# Recognition of the sigma factor SigS by a minibinder

The target is the bacterial RNA polymerase sigma factor SigS: MDQNKTRELTLKEFENIFNRLYDSLCLFAYKYVNDLDLSEDIVQNVFIKVWEDKVSFRDQDKLMGFFYTAVKNRSLDFLRSKYAKDVKAYSPQDIETLQTENYFLSEAIVLETSDIIERTIQSLPNKCAEVMRLSIGGCTNKEIAEEMNISVYTVKEYKKIAYQKFRKTLGYLRIK

The starting design is a minibinder of 70 residues: DDDDDDGGGDAELADRFAAELSSNLSQFEEAMDKQMAIIDSDDDDDDDDAKGNYIARFFPSLLAQASSNR

In silico complex, binder last:
Amino acid sequence: MDQNKTRELTLKEFENIFNRLYDSLCLFAYKYVNDLDLSEDIVQNVFIKVWEDKVSFRDQDKLMGFFYTAVKNRSLDFLRSKYAKDVKAYSPQDIETLQTENYFLSEAIVLETSDIIERTIQSLPNKCAEVMRLSIGGCTNKEIAEEMNISVYTVKEYKKIAYQKFRKTLGYLRIK
Amino acid sequence: DDDDDDGGGDAELADRFAAELSSNLSQFEEAMDKQMAIIDSDDDDDDDDAKGNYIARFFPSLLAQASSNR
């Protein structure tokens, strides 16, 4: 039984997840509560609970979904409590609409998709990263070659390296 | 709640988040595969990257998808 190996990996990956998600979860909570200090408080409490429950690192995609769902629910709980004290914020119908609608969550999924792709580009060697950014911006291989003062052949080689690194990173995140 | 599994609803939302994220990343991998096939052809016509720039098309398409989910 290698439970010590699993616990060590979970601890490291928990810290990495915190560093990756904290800011985006705070922005997500902010969509509901419109208060940055409260958003941070909500997110911090969610991370404390995940730490206490020792949630597994290996299931990173499902862990992201867990965090966003937990932050949504805690944000709605706060809105319900604030409405009971101060009716200027949200009505019960507005809160129910926010609970049943998922467009903030859909936006968050797009932002996390973009963030994963950008982080992978940032991890590439500088020339590969520059080629990828110019390609994303719509530049042709010829335009990239001129901008970087390299051959079109070299542009294509940098793209191949970048795509291979993307595949490895995405495969790692999708480990079953 | 008595025999209500509200936790089940949360688990469904978390699973949907993960599935959509995975689907988006798979779509980006598809764009990379299409782009790689162009690169591997060694065709002089790869100057038409704008017509076949699947990577550049991915992000606008992704943003349009999020806007239509209202």
């Amino acid at each position: 039984m290698d439970q010590n190996k699993t616990r060590e990996l979970t601890l490291k990956e928990f810290e990495n997840i915190f560093n990756r998600l904290y800011d985006s979860l705070c922005l997500f909570a902010y969509k509901y509560v419109n208060d940055l200090d409260l958003s941070e408080d909500i997110v911090q409490n969610v991370f404390i609970k995940v730490w206490e429950d020792k949630v597994s690192f290996r299931d990173q995609d499902k862990l992201m979904g867990f965090f966003y769902t937990a932050v949504k629910n805690r944000s709605l709980d706060f809105l319900r409590s604030k409405y009971a004290k101060d009716v200027k914020a949200y009505s019960p119908q507005d809160i129910e609409t926010l609970q049943t609608e998922n467009y903030f969550l859909s936006e968050a999924i797009v932002l996390e998709t973009s963030d994963i792709i950008e982080r992978t580009i940032q991890s590439l060697p500088n020339k590969c990263a520059e080629v990828m950014r110019l390609s994303i911006g719509g530049c042709t291989n010829k335009e990239i070659a001129e901008e970087m003062n390299i051959s079109v052949y070299t542009v294509k080689e940098y793209k191949k390296i970048a795509y291979q690194k993307f595949r490895k990173t995405l495969g790692y995140l999708r480990i079953k | 709640d008595d025999d209500d599994d509200d936790g089940g609803g949360d688990a469904e939302l978390a699973d949907r988040f993960a599935a959509e994220l995975s689907s988006n990343l798979s779509q980006f991998e598809e764009a990379m595969d299409k782009q790689m096939a162009i690169i591997d052809s060694d065709d002089d016509d790869d100057d038409d990257d704008a017509k076949g720039n699947y990577i550049a098309r991915f992000f606008p398409s992704l943003l349009a998808q999020a806007s239509s989910n209202r």

The site is largely helical. The binder's long first helix runs from the target's Gly65 and Tyr68, across a hydrophobic stretch around Ile109, Ile116, Ile117 and Phe166, to Tyr163 and nearby lysines. An acidic binder loop passes the target's Asn141, and a second helix lies against its Val110 and Ile136.

All structures and outcomes here are computational, so any change in binding is predicted, not measured. Each candidate carries mutations in the binder and is compared with the working design, the best one so far.

## The first helix and its nonpolar contacts

The first candidate, Phe28→Met with Asp40→Glu, is disfavored by the calculation. Phe28 rests on the target's Ile117 and Phe166, whereas methionine keeps Ile117 but trades Phe166 for Leu170. The longer Glu40 fails to maintain the aspartate's salt bridge to target Lys160. The binder's Leu21 also slips off Thr113 and Ile116, suggesting a less snug helix.

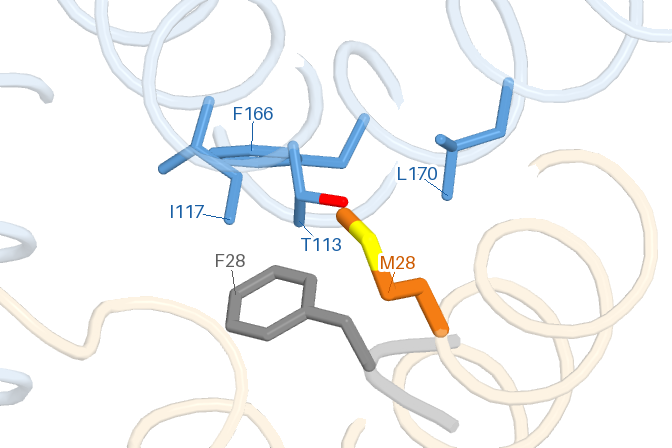
Phe28→Met near target Ile117, Phe166 and Leu170, with the old side chain gray, the new one orange and target residues blue. The close-ups each come from a single predicted structure, whose polar contacts are dashed; some don't hold up in repeat predictions, and the text doesn't count them.

Combining Phe28→Met with Asn24→Pro and Ala56→Ser brings a large predicted loss. Met28 again misses the target's Phe166. Pro24 still touches target Thr113 but gives up the asparagine's hydrogen bond, and Ser56 leaves Ile136, which alanine touched. Proline also lacks the backbone NH that a helix needs, so distortion may add to the cost.

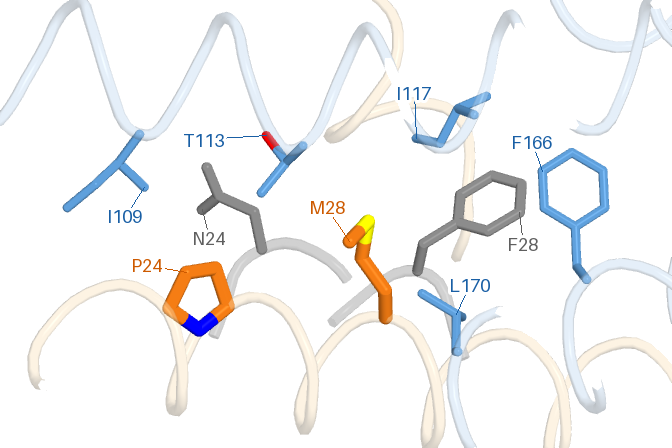
Phe28→Met and Asn24→Pro, shown with target Ile109, Thr113, Ile117, Phe166 and Leu170.

Together, Phe17→Ile, Asp49→Pro and Phe58→Met are strongly disfavored by the calculation. No reliable binding arrangement emerges, so only the old contacts can be read. Phe17 spans the target's Met64, Gly65, Tyr68, Leu105 and Ile109, Asp49 hydrogen-bonds to Asn141, and Phe58 covers Thr113 and Ile117. Removing broad aromatic surfaces along with a polar attachment plausibly leaves too little to hold the binder in place.

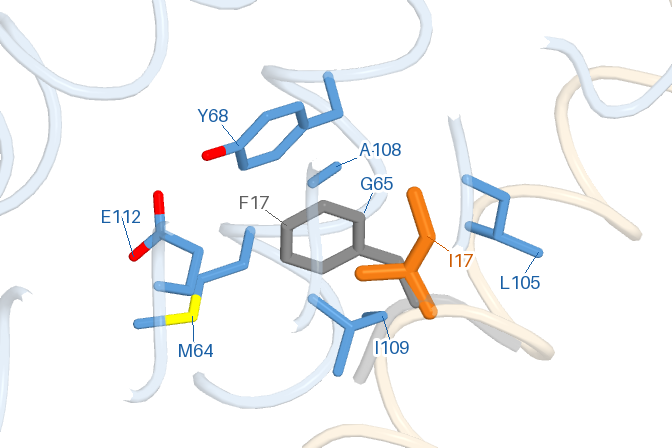
Phe17→Ile among target Met64, Gly65, Tyr68, Leu105 and Ile109.

## The loop and the second helix

Ala50→Pro with Pro60→Lys yields a predicted gain. Ala50 only grazes the target's Thr140, and neither Pro60 nor the new residues touch the target consistently. Nearby, binder Asn53 acquires a hydrogen bond to the backbone of Cys139, while binder Phe58 and Phe59 lose Thr113 and Ser114, respectively. The effect may be indirect, with a proline added that could stiffen the loop and another removed from a helix. Both mutations enter the working design.

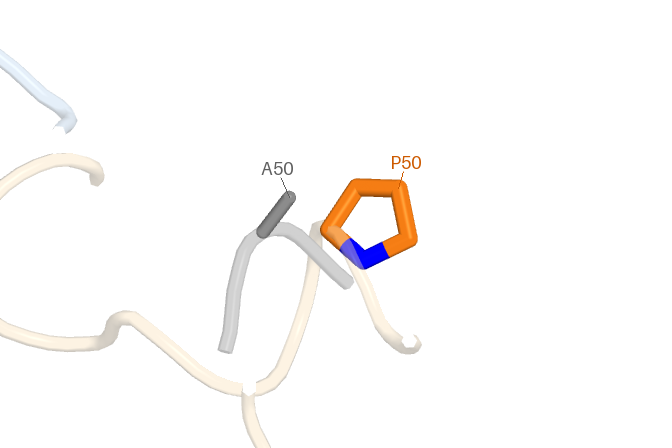
Ala50→Pro, with no target residue near enough to be drawn.

Ala14→Leu, Phe28→Val and Ala66→Arg lead to a large predicted loss. Leu14 finds only the target's Gly65, as alanine did, and Arg66 keeps Val110 but loses Glu107 despite their opposite charges. In the working design, Phe28 now reaches target Ile117, Phe166 and Leu170, but valine retains just Leu170. An underfilled hydrophobic patch is a likely cause, though the enlarged side chains could also contribute.

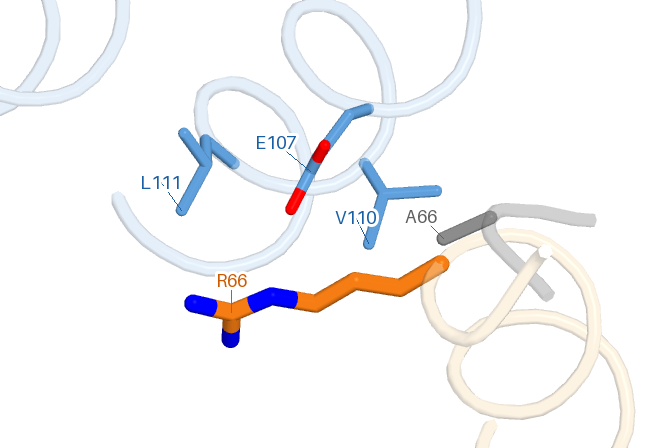
Ala66→Arg beside target Glu107, Val110 and Leu111.

With Ile55→Leu and Arg70→Gln, predicted binding is essentially unchanged. Position 55 shifts from the target's Ile136 to Tyr163. Gln70 lets go of target Tyr103, but the binder's Asn69 takes up that contact. These exchanges appear to balance, and neither mutation is kept.

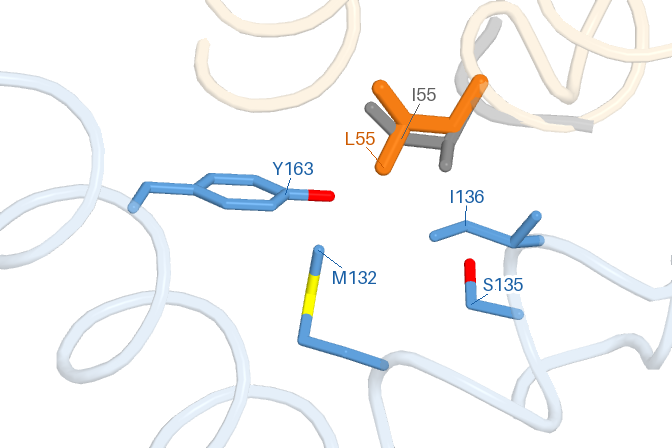
Ile55→Leu with target Met132, Ser135, Ile136 and Tyr163.

## The middle of the first helix and the acidic loop

Leu21→Phe, Asp42→Glu and Asp47→Asn make little difference to the calculation, so the working design stands. Phe21 preserves leucine's contacts with the target's Glu112, Thr113 and Ile116 and extends to Asp61 and Met64, but binder Leu25 loses Ile116. In the loop, a glancing contact from position 42 to target Lys156 disappears, as does the contact from 47 to Lys142. There seems to be room for a ring at 21, without evident benefit.

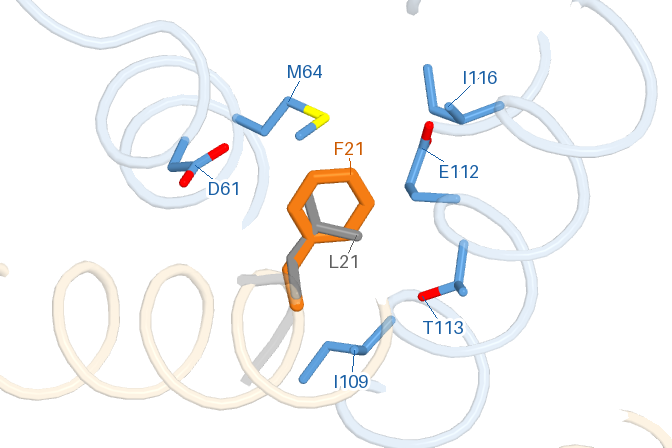
Leu21→Phe near target Asp61, Met64, Glu112, Thr113 and Ile116.

Asp15→Thr, Leu25→Pro and Gln35→Ala produce a predicted loss. The binder adopts a different placement, with Pro25 against the target's Asn102 and Leu105, whereas Leu25 lay on Ile116. Thr15 cannot reproduce the salt bridge to target Lys62, and Ala35 loses glutamine's contact with Tyr163. A proline in mid-helix could drive the rearrangement, but its share cannot be separated from the others.

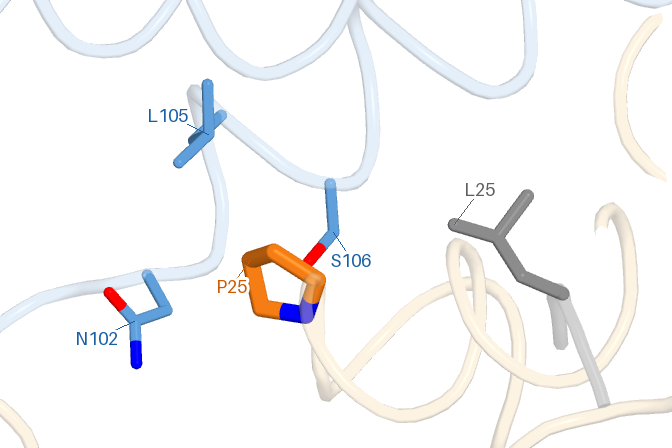
Leu25→Pro near target Asn102, Leu105 and Ser106, with the old binder laid onto the new pose.

The set Leu21→Ser, Ser22→Asn and Phe28→Leu is heavily disfavored by the calculation. Leu28 touches the same target residues as phenylalanine, and position 22 only brushes Arg174 before and after. The clearest local change is at 21, where small, polar serine scarcely reaches the target's Thr113 and Ile116 and loses Glu112. Lost nonpolar burial there is a reasonable explanation, although leucine may also fill position 28 less well.

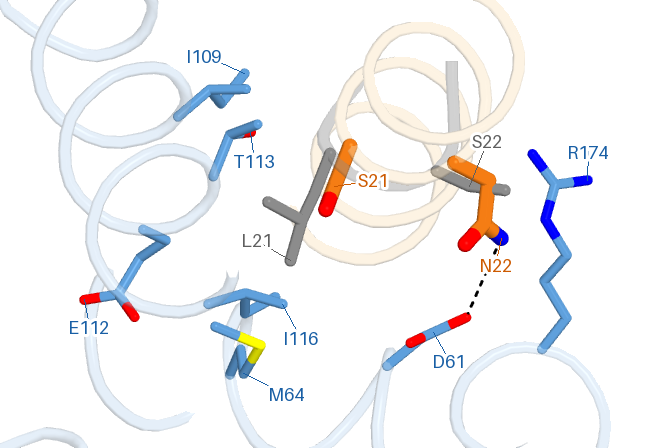
Leu21→Ser and Ser22→Asn with target Ile109, Glu112, Thr113, Ile116 and Arg174.

Asp47→Glu, Gly52→Asn and Arg57→Leu give neither a predicted gain nor a loss, and are set aside. Glu47 exchanges aspartate's contact with the target's Lys142 for a hydrogen bond to Asn141 and a salt bridge to Lys159. Positions 52 and 57 remain unengaged. Binder Asn53, however, loses its hydrogen bonds to the backbone of Ser135 and Cys139, which may cancel the new polar interactions.

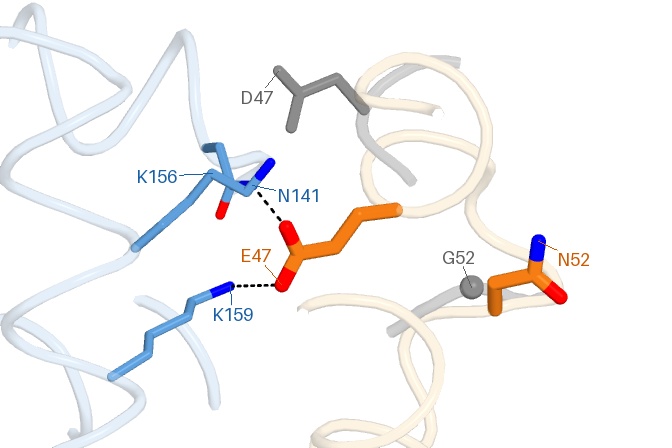
Asp47→Glu and Gly52→Asn with target Asn141, Lys156 and Lys159, the old binder laid onto the new pose.

For Leu25→Tyr, Asp47→Thr and Ala66→His, the result is a predicted loss. Tyr25 adds the target's Leu170 and Leu173 to Ile116, and His66 adds Leu111 to Glu107 and Val110, while Thr47 leaves Lys142 and merely skims Thr140. Meanwhile binder Leu21 parts from Ile116 and binder Ile55 from Ile136. The bulkier residues may win their contacts by displacing well-seated ones.

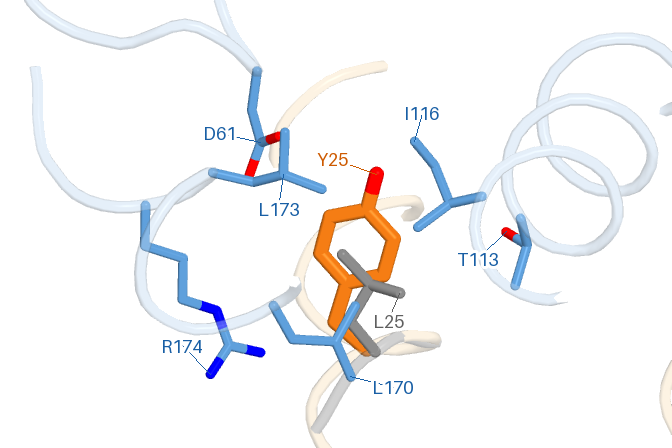
Leu25→Tyr among target Ile116, Leu170, Leu173 and Arg174.

## Polar margins and the hydrophobic center

The combination of Glu20→Arg, Gln35→Asp and Asp42→Gly is favored by the calculation. Arg20 keeps glutamate's contact with the target's Ile109 and adds a hydrogen bond to Ser106. Where Gln35 simply leaned on target Tyr163, Asp35 also hydrogen-bonds to it and pairs with Lys159, a good match for this basic region.

Gly42 gives up a faint contact with target Lys156 and may let the loop settle, since binder Asp47 now hydrogen-bonds to Asn141 and the backbone of Lys142. The predicted gain comes even though binder Asp40 loses its salt bridge to Lys160, so that pairing appears dispensable. All three mutations join the working design, with the credit shared.

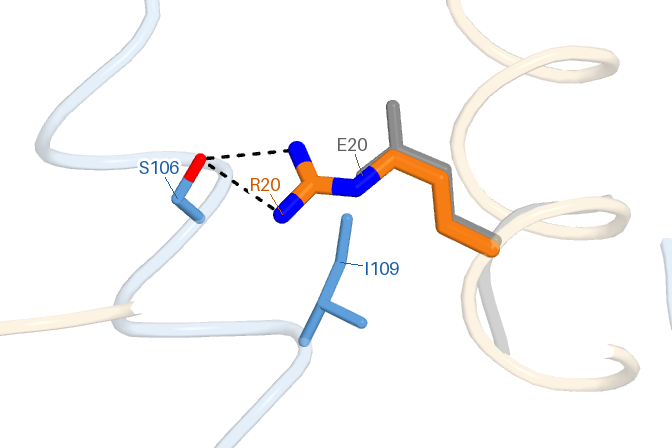
Glu20→Arg beside target Ser106 and Ile109.

Met32→Leu with Gly52→Asn leaves predicted binding about level, and the pair is not adopted. Leucine lies on the target's Tyr163 and Phe166 just as methionine does, and position 52 again makes no lasting contact. Either flexible or branched nonpolar bulk seems adequate at 32.

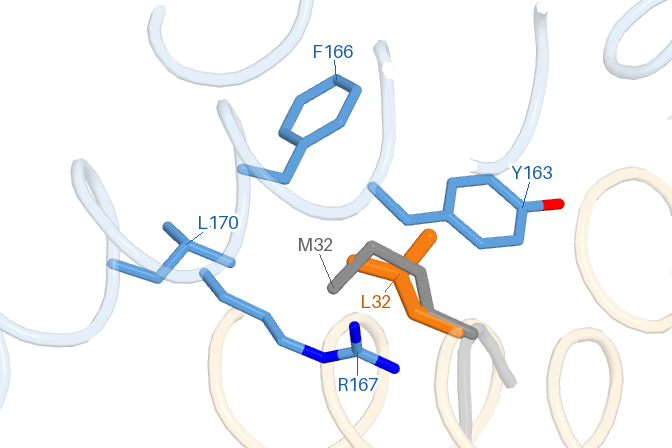
Met32→Leu with target Tyr163, Phe166, Arg167 and Leu170.

Asp1→Asn, Phe28→Gln and Leu62→Ile incur a large predicted loss. Position 1 stays clear of the target. Ile62 keeps the target's Thr113 but moves from Val110 toward Ser114 and Ile117. Gln28 holds only Leu170, abandoning Ile117 and Phe166, and binder Leu21 and Leu25 both leave Ile116. A polar amide probably suits this hydrophobic center poorly, consistent with the losses that accompany every other replacement of Phe28.

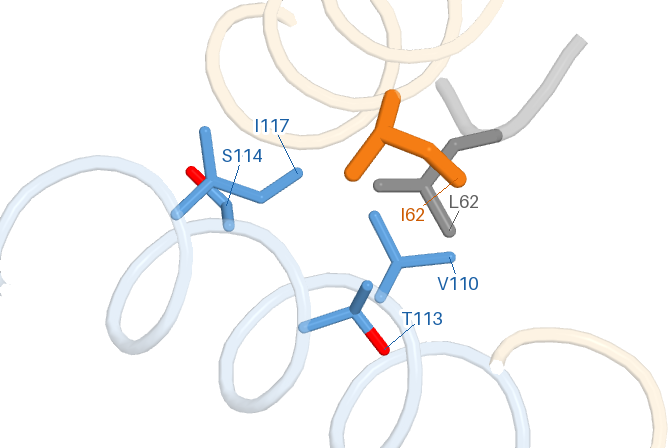
Leu62→Ile near target Val110, Thr113, Ser114 and Ile117.

The candidate with Leu13→Lys, Arg20→Lys and Leu21→Asn is disfavored by the calculation. Lys13 keeps the target's Thr69 but loses Leu105, and Lys20 keeps Ile109 but lacks arginine's hydrogen bond to Ser106. Asn21 replaces leucine's packing on Glu112, Thr113 and Ile116 with a hydrogen bond to Thr113, while binder Asn24 loses its own bond to that residue. As with serine, a polar group at 21 seems a poor substitute for nonpolar bulk.

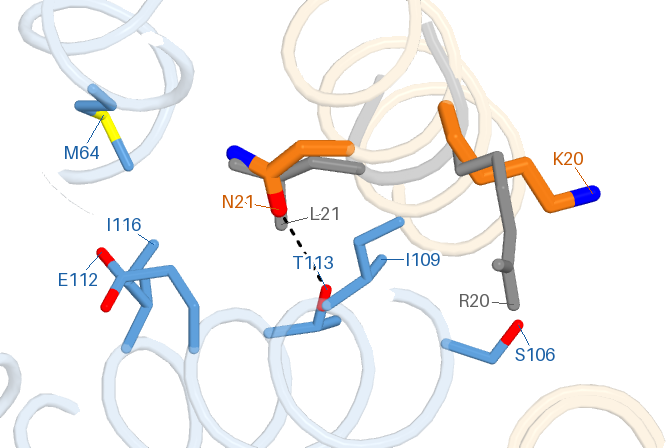
Leu21→Asn and Arg20→Lys with target Ser106, Ile109, Glu112, Thr113 and Ile116.

## The interface as a whole

The best design carries Glu20→Arg, Gln35→Asp, Asp42→Gly, Ala50→Pro and Pro60→Lys. It is predicted to bind better than the starting design, and its interface is modelled with confidence.

Its sequence is: DDDDDDGGGDAELADRFAARLSSNLSQFEEAMDKDMAIIDSGDDDDDDDPKGNYIARFFKSLLAQASSNR

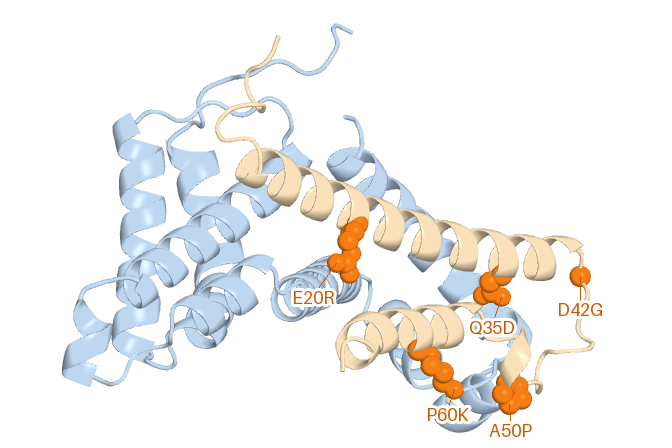
The final complex, with the target pale blue, the binder pale orange and side chains that differ from the start as orange spheres.

Because mutations come in groups, preferences at single positions are inferences. The predictions favor a continuous nonpolar face on the binder's first helix: Phe17 over the target's Gly65 and Tyr68, leucine or phenylalanine at 21 and leucine at 25 against Ile116, Phe28 among Ile117, Phe166 and Leu170, and methionine or leucine at 32 on Tyr163. On the second helix, binder Ile55, Phe58, Phe59 and Leu62 cover the target's Ile136, Ile117 and Val110.

Around that face, the predictions favor matched polar groups: arginine at 20 toward the target's Ser106, asparagine at 24 toward Thr113, and aspartate at 35 toward Lys159 and Tyr163. The favored binder loop carries Gly42 and Pro50, with Asp47 and Asn53 bonding to the target's backbone.

The changes to avoid, by these calculations, are replacing Phe28, putting small or polar residues at 21, placing proline within the first helix, and stripping away aromatic contacts such as those of Phe17 and Phe58. Added bulk and new hydrogen bonds bring no predicted gain when they come at the expense of equally useful contacts.